Designing a minibinder against a Nonomuraea ArsR family regulator

The target is a DNA-binding transcriptional ArsR family regulator from Nonomuraea, possibly a single domain of it.

Target sequence: MRVLPHPATEDIQLTEVLRALSDPVRLAIVHKLAEQAEMTCSAAGWDLGVHKSTVSHHYRTLREAGVILSKQDGRKIYLSLRWDDLETRFPGVLGSVLSAARASVPSVSAEAPDPRHHSHPTSRP

Starting binder sequence: SPRSPAESRIEFMLNNLRSRVRDGEVSEEELLESIRRILRRAARAPVSRRFLEELRRELREIAEEFRRRQQ

A model of the two together, with the target as the first chain:
């Protein structure tokens, strides 16, 4: 069994963590890992609807930022969230990000067809 | 009295479960499995007795909310 390279806890940078989390697929992977114990790469990425090569890039990005730990055991790679390390370095950040990711969809969609016209006056400052 | 990293993770899991129950996104089987997973992690982590007491109370409240939503 081999632990794949990742930064030491003291070398984890907040900006790198935030950059790694700024992708919807990577955010979903991390949320799933936060809910559960260690998972295989297949289990963590099963329902994300992306190609295998794309998923491997996401895991590498998360690992290199210090967000996940990857252990290789033969043909399988097991993923776990470095929650304790991230919480020690940046208290409250990971939990807040993941909680916000579950926030309700906004009640108004800017991309949806506009059901009204300018019949309602535009009295904006 | 700041929460430890272990308590912080369990608190996240708890709040996530509460949200799923409120949104109707969990079956009874998923609820029970989630509760079991939370309690298992709490039993293996360095958490305070006070935290465990609060956790059990809040899990009970979530289960009650789930049952009310089934009616």
């Amino acid at each position: 069994m081999r632990v794949l390279p990742h930064p030491a806890t003291e070398d984890i940078q907040l900006t790198e963590v935030l950059r790694a989390l700024s992708d919807p697929v990577r955010l979903a992977i991390v949320h799933k890992l936060a809910e559960q114990a260690e998972m295989t790469c297949s289990a963590a990425g099963w329902d994300l609807g992306v190609h295998k090569s794309t998923v491997s890039h996401h895991y590498r990005t998360l690992r290199e930022a210090g967000v996940i730990l990857s252990k290789q055991d033969g043909r399988k790679i097991y993923l776990s969230l470095r929650w304790d390390d991230l919480e020690t370095r940046f208290p409250g950040v990971l939990g807040s990000v993941l909680s916000a990711a579950r926030a309700s969809v906004p009640s108004v969609s800017a991309e949806a067809p506009d059901p009204r016209h300018h019949s309602h006056p535009t009295s904006r400052p | 009295s700041p929460r430890s990293p272990a308590e912080s993770r369990i608190e996240f899991m708890l709040n996530n479960l509460r949200s799923r129950v409120r949104d109707g996104e969990v079956s009874e089987e998923e609820l029970l499995e989630s509760i079991r997973r939370i309690l298992r992690r709490a039993a293996r982590a360095p958490v305070s007795r006070r935290f465990l007491e609060e956790l059990r109370r809040e899990l009970r409240e979530i289960a009650e909310e789930f049952r009310r939503r089934q009616q």

All structures and binding outcomes here are computed predictions, not measurements.

1. Q: Binder S8 grazes target W83 and E87, and binder S19 grazes target R102. What does S8W+S19E do? A: Predicted affinity decreases sharply, and no reliable binding pose emerges. Tryptophan may crowd the interface, but either replacement could be responsible. The starting sequence remains the working design.

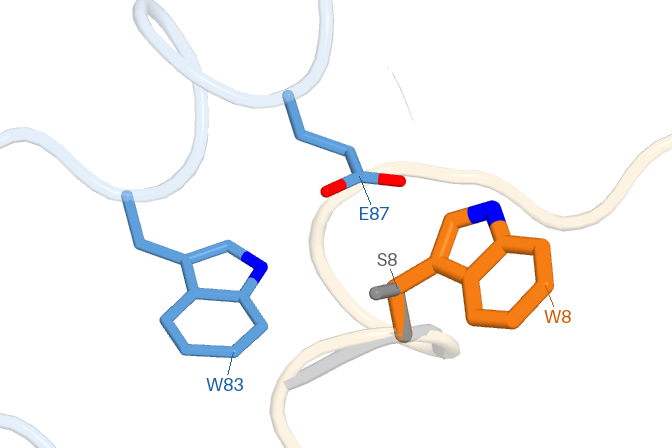
S8W is overlaid on the earlier pose near target W83 and E87, with the old side chain gray, the new orange and target residues blue. Only one of the repeated predictions is pictured each time, with dashes for its possible hydrogen bonds; the discussion ignores those that don't recur across predictions.

2. Q: Binder R9 hydrogen-bonds to the backbone of target L33, A34 and Q36 and rests against A34 and W83. Binder R20 skims target E35 and R102. How does R9F+R20D fare? A: It ranks far lower and cannot be placed confidently. Phenylalanine cannot supply those hydrogen bonds, and aspartate may repel target E35.

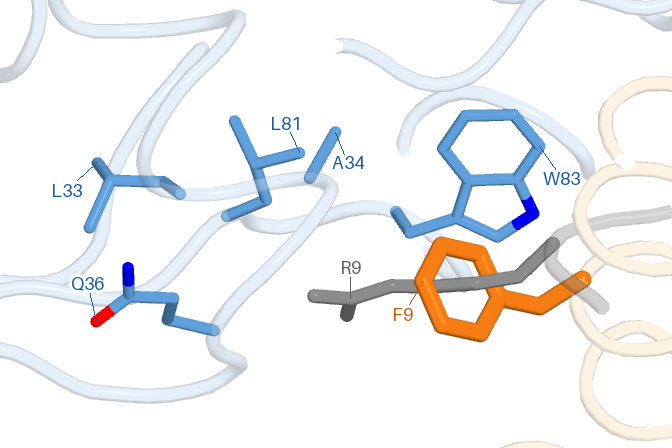
R9F is shown with target L33, A34, Q36 and W83.

3. Q: Binder F12 nestles among target H31, A34, W83 and L98. What follows from F12Y? A: Predicted affinity decreases. Tyrosine keeps these neighbors and hydrogen-bonds to target H31, but binder N16 loses its packing against target E35. This largely hydrophobic patch may accommodate the hydroxyl poorly.

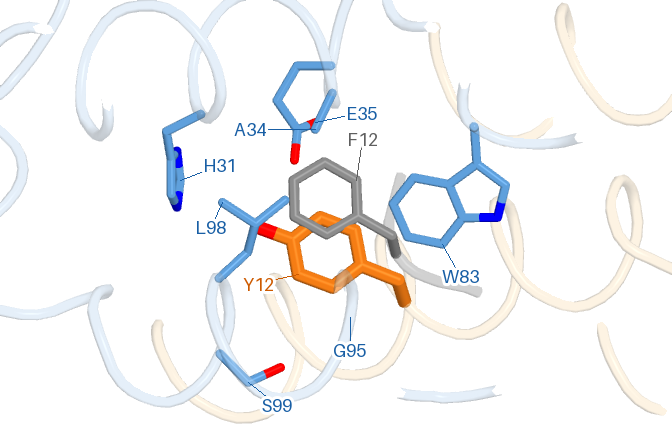
F12Y is shown among target H31, A34, W83 and L98.

4. Q: Binder I10 makes no lasting target contact, and R20 skims target E35 and R102. What about I10V+R20K? A: It ranks higher and becomes the working design. Binder K20 forms a salt bridge with target E35, while V10 stays out of contact. The bridge plausibly helps, though neither replacement is tested alone.

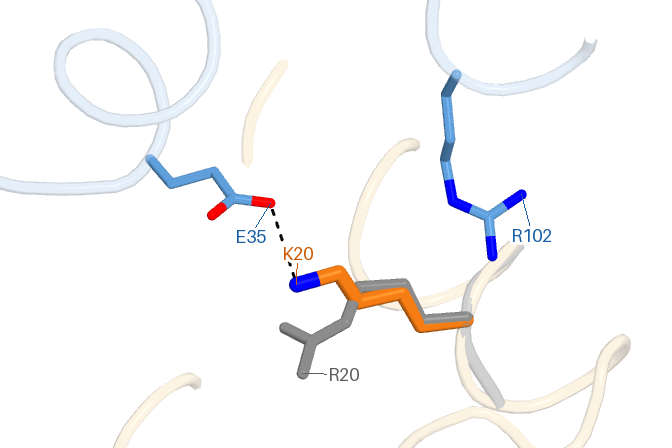
R20K is shown near target E35 and R102, with the old binder overlaid on the new pose.

5. Q: Binder D23 forms a salt bridge with target R102. How does D23Y compare? A: It ranks lower. Tyrosine finds no stable partner, and the backbone hydrogen bond between binder S19 and target R102 disappears. Losing these interactions without gaining others is the likely cost.

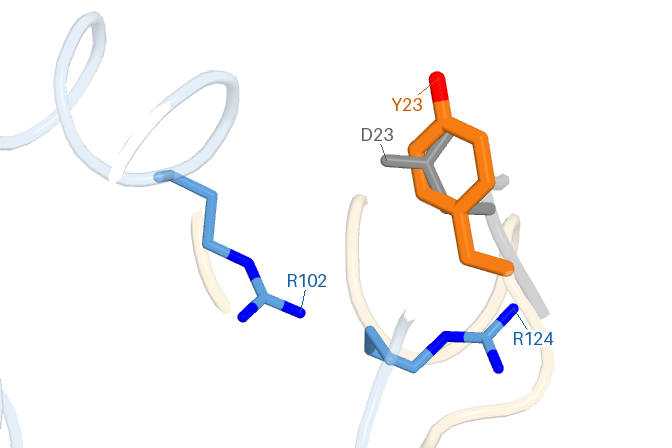
D23Y is shown with target R102 and R124.

6. Q: Binder S8 now hydrogen-bonds to target W83, while binder N16 hydrogen-bonds to and lies against target E35. What does S8K+N16S do? A: Predicted affinity decreases. Binder K8 forms a salt bridge with target E87, and target E35 hydrogen-bonds to binder S16 and meets binder M13. These contacts may not repay the lost hydrogen bonds of binder S8 and S19.

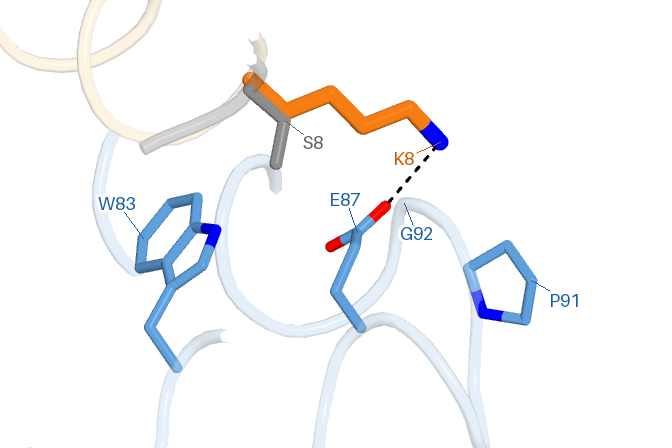
S8K is shown near target W83 and E87.

7. Q: Binder F12 occupies the patch around target W83, and binder S19 contacts target R102, including through a backbone hydrogen bond. What happens with F12L+S19K? A: The variant ranks far lower, with no dependable pose. Leucine may underfill the patch, and lysine may repel target R102.

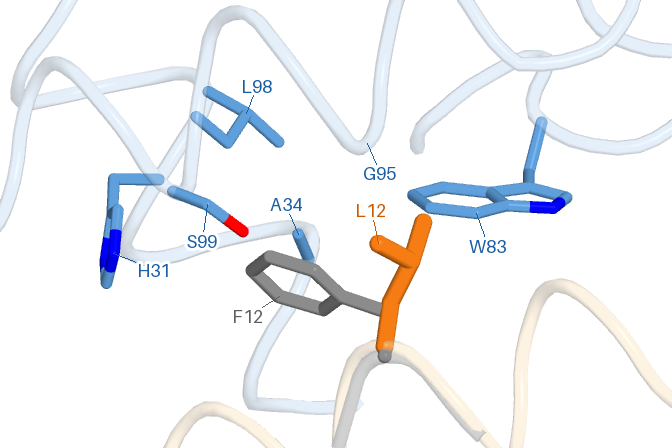
F12L is overlaid on the earlier pose among target H31, A34, W83 and L98.

8. Q: Binder R9 hydrogen-bonds to the target backbone at L33, A34 and Q36 and leans on A34 and W83. How does R9H fare? A: Predicted affinity increases, making this the working design. Histidine keeps the bond to target A34 and the packing against W83, while binder R41 gains a salt bridge to target D84. The shorter side chain may let the binder's second helix engage more closely.

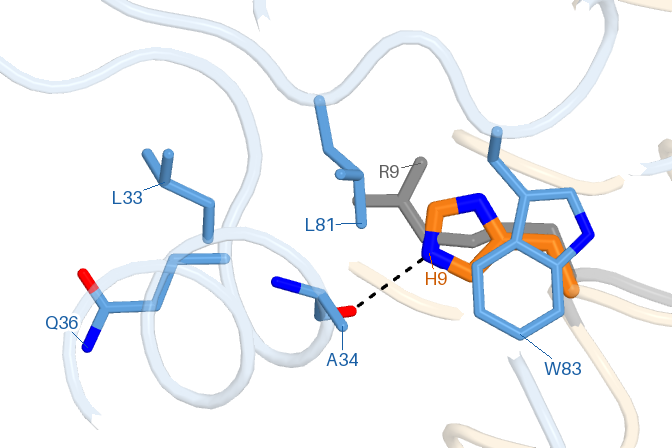
R9H is shown with target L33, A34, Q36 and W83.

9. Q: Binder S8 hydrogen-bonds to target W83 and touches E87, and binder D23 pairs with target R102. What follows from S8Y+D23Y? A: Predicted affinity decreases greatly, and the pose changes. Binder Y8 lies against target W83, L98, S99 and R102, while binder Y23 hydrogen-bonds to target D114 and touches R116. D23Y alone costs less in trial 5, suggesting that a ring at position 8 fits the original pose poorly.

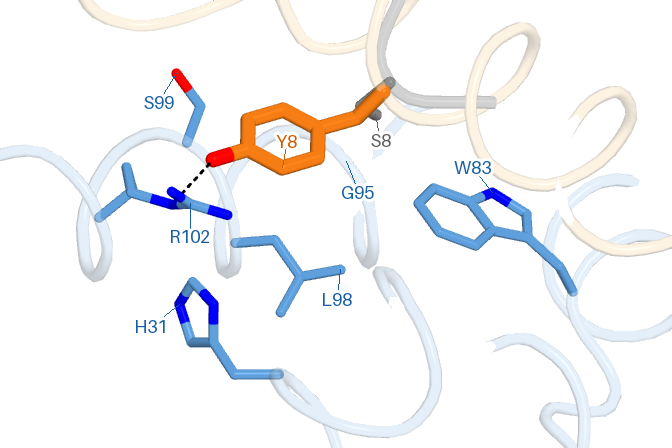
S8Y is shown near target W83, L98, S99 and R102, with the old binder overlaid on the new pose.

10. Q: Binder D23 pairs with target R102, and binder P46, in a loop, has no lasting target contact. What about D23T+P46G? A: It ranks higher and becomes the working design. Neither new residue holds a target contact, and the D23 bridge and S19 hydrogen bond vanish, as with D23Y. This time, however, binder H9 and M13 reach target A37, and binder R40 forms a salt bridge with target E38. These gains may outweigh the losses, but cannot be assigned to one replacement.

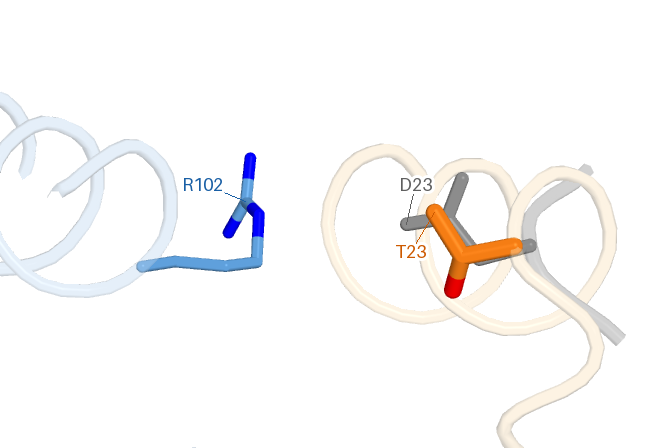
D23T is shown with target R102.

11. Q: Binder F12 still meets target H31, A34, W83 and L98. What does F12L do alone? A: Predicted affinity decreases steeply. Leucine reaches only target W83 and L98. Binder S8 also loses target E87, and binder H9 and M13 lose target A37. The full ring apparently helps seat the first helix.

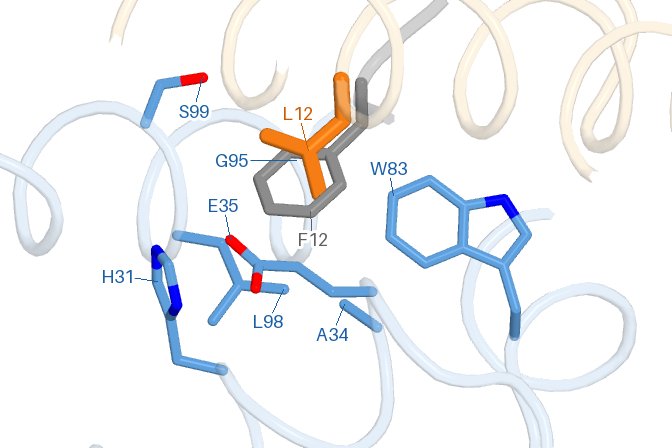
F12L is shown among target H31, A34, W83 and L98.

12. Q: Binder H9 hydrogen-bonds to the target A34 backbone and touches A37 and W83, while binder M13 rests on target A37. How does H9N+M13L compare? A: It ranks far lower. Binder N9 retains only target W83, binder L13 merely brushes target A34 and E35, and binder R40 and R41 lose their salt bridges. One or both original residues may help position the second helix.

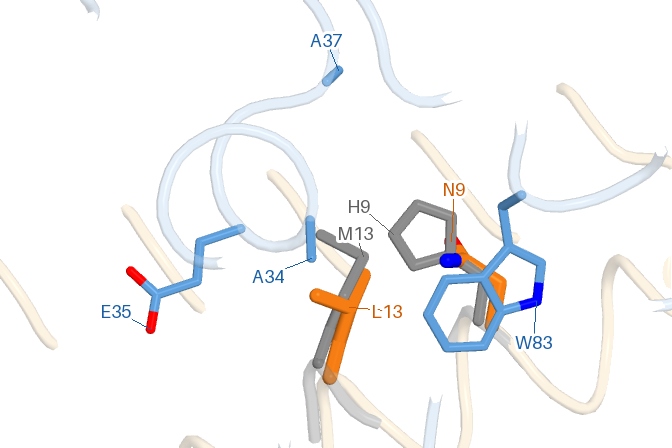
H9N+M13L is shown with target A34, E35, A37 and W83.

13. Q: Binder P5 makes a backbone hydrogen bond with target W83 and touches D84 and E87. Binder R41 touches target A37 and pairs with D84. What happens with P5A+R41K? A: Predicted affinity decreases. Alanine preserves proline's contacts, but lysine holds none, and binder S8, H9 and M13 lose packing. Lysine's shorter reach is a likely cause, though P5A may contribute.

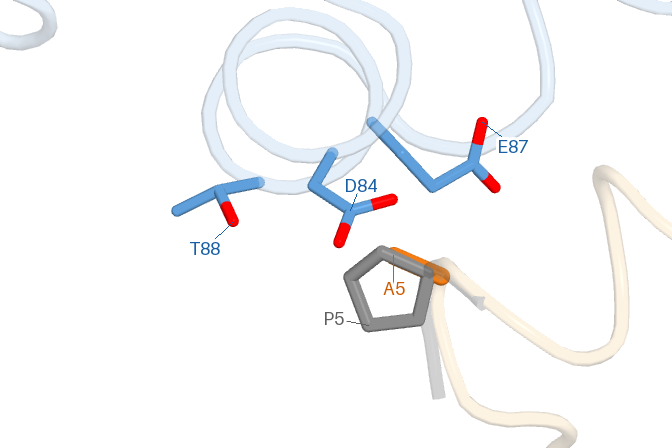
P5A is shown with target D84, E87 and T88.

14. Q: Binder F12 covers the patch around target W83, while binder N15 has no regular target partner. What does F12E+N15T do? A: It ranks far lower, and no trustworthy pose results. Placing a charge against a hydrophobic surface is probably costly, although N15T is not tested separately.

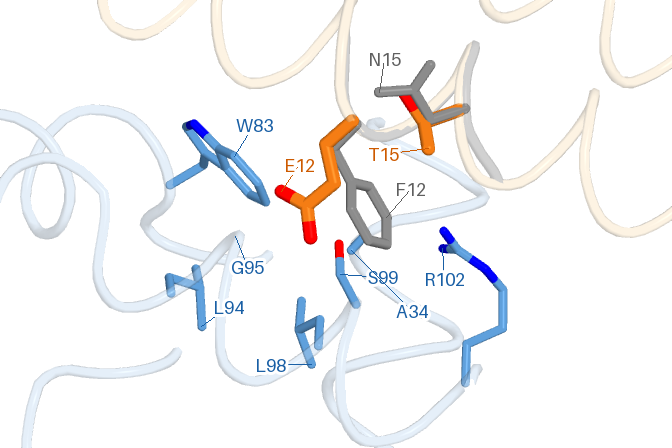
F12E+N15T is overlaid on the earlier pose near target A34, W83, L98 and R102.

15. Q: Binder H9 contacts target A34, A37 and W83, and binder F12 contacts target H31, A34, W83 and L98. How does H9M+F12L fare? A: Predicted affinity decreases sharply, leaving the pose uncertain. F12L is already damaging alone, and methionine cannot replace histidine's hydrogen bond, which may add to the loss.

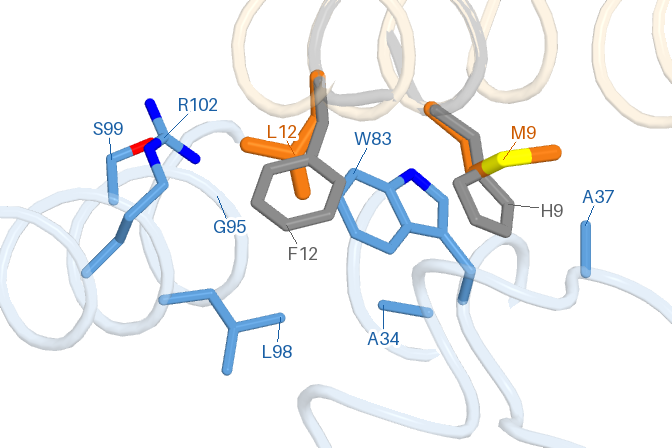
H9M+F12L is overlaid on the earlier pose near target A34, A37, W83 and L98.

16. Q: Binder K20 pairs with target E35, and binder R41 pairs with target D84 and touches A37. What follows from K20N+R41E? A: It ranks far lower. Both salt bridges disappear, along with some packing by binder S8, H9 and M13. New hydrogen bonds link binder N20, A6 and R37 to target R102, D84 and Q36, respectively, but apparently cannot compensate. Binder E41 only grazes target A37 and may repel D84.

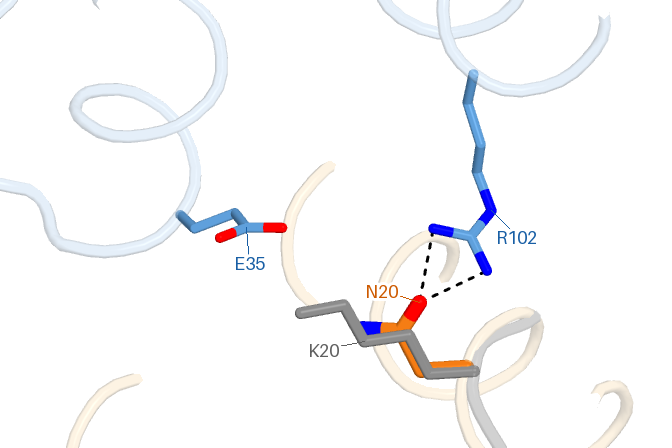
K20N is shown near target E35 and R102, with the old binder overlaid on the new pose.

The best design is that of trial 10, carrying R9H+I10V+R20K+D23T+P46G. It ranks far higher than the start, and its interface is predicted with confidence.

Final binder sequence: SPRSPAESHVEFMLNNLRSKVRTGEVSEEELLESIRRILRRAARAGVSRRFLEELRRELREIAEEFRRRQQ

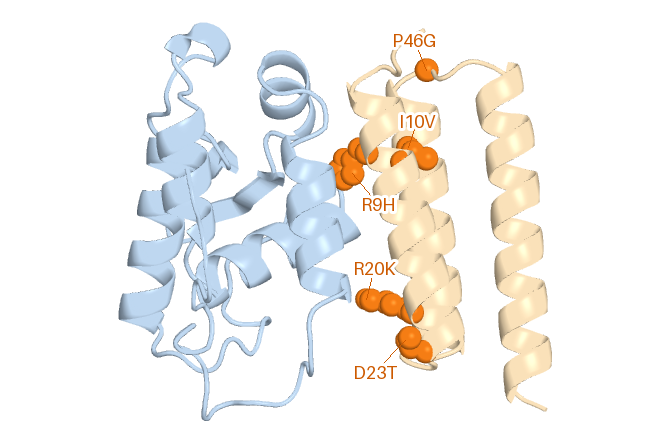
The final complex shows the target in pale blue and the binder in pale orange, with side chains that differ from the start as orange spheres.

The predictions favor a first helix built around phenylalanine at binder position 12, set against target H31, A34, W83 and L98. Histidine is the best residue tried at position 9, where it hydrogen-bonds to the target A34 backbone and packs against A37 and W83. Binder P5, a small S8, M13, N16 and S19 complete this face, although none is varied alone.

Around that core, the favored design meets target acids with positive side chains: binder K20 with target E35, binder R40 with target E38, and binder R41 with target D84. The bridge from position 23 to target R102 appears expendable when other contacts replace it. The predictions argue against leucine or tyrosine at 12 and tyrosine at 23. Less directly, paired replacements warn against bulky residues at 8, charges at 12 or 19, losing the hydrogen bond at 9, and acids at 20 or 41.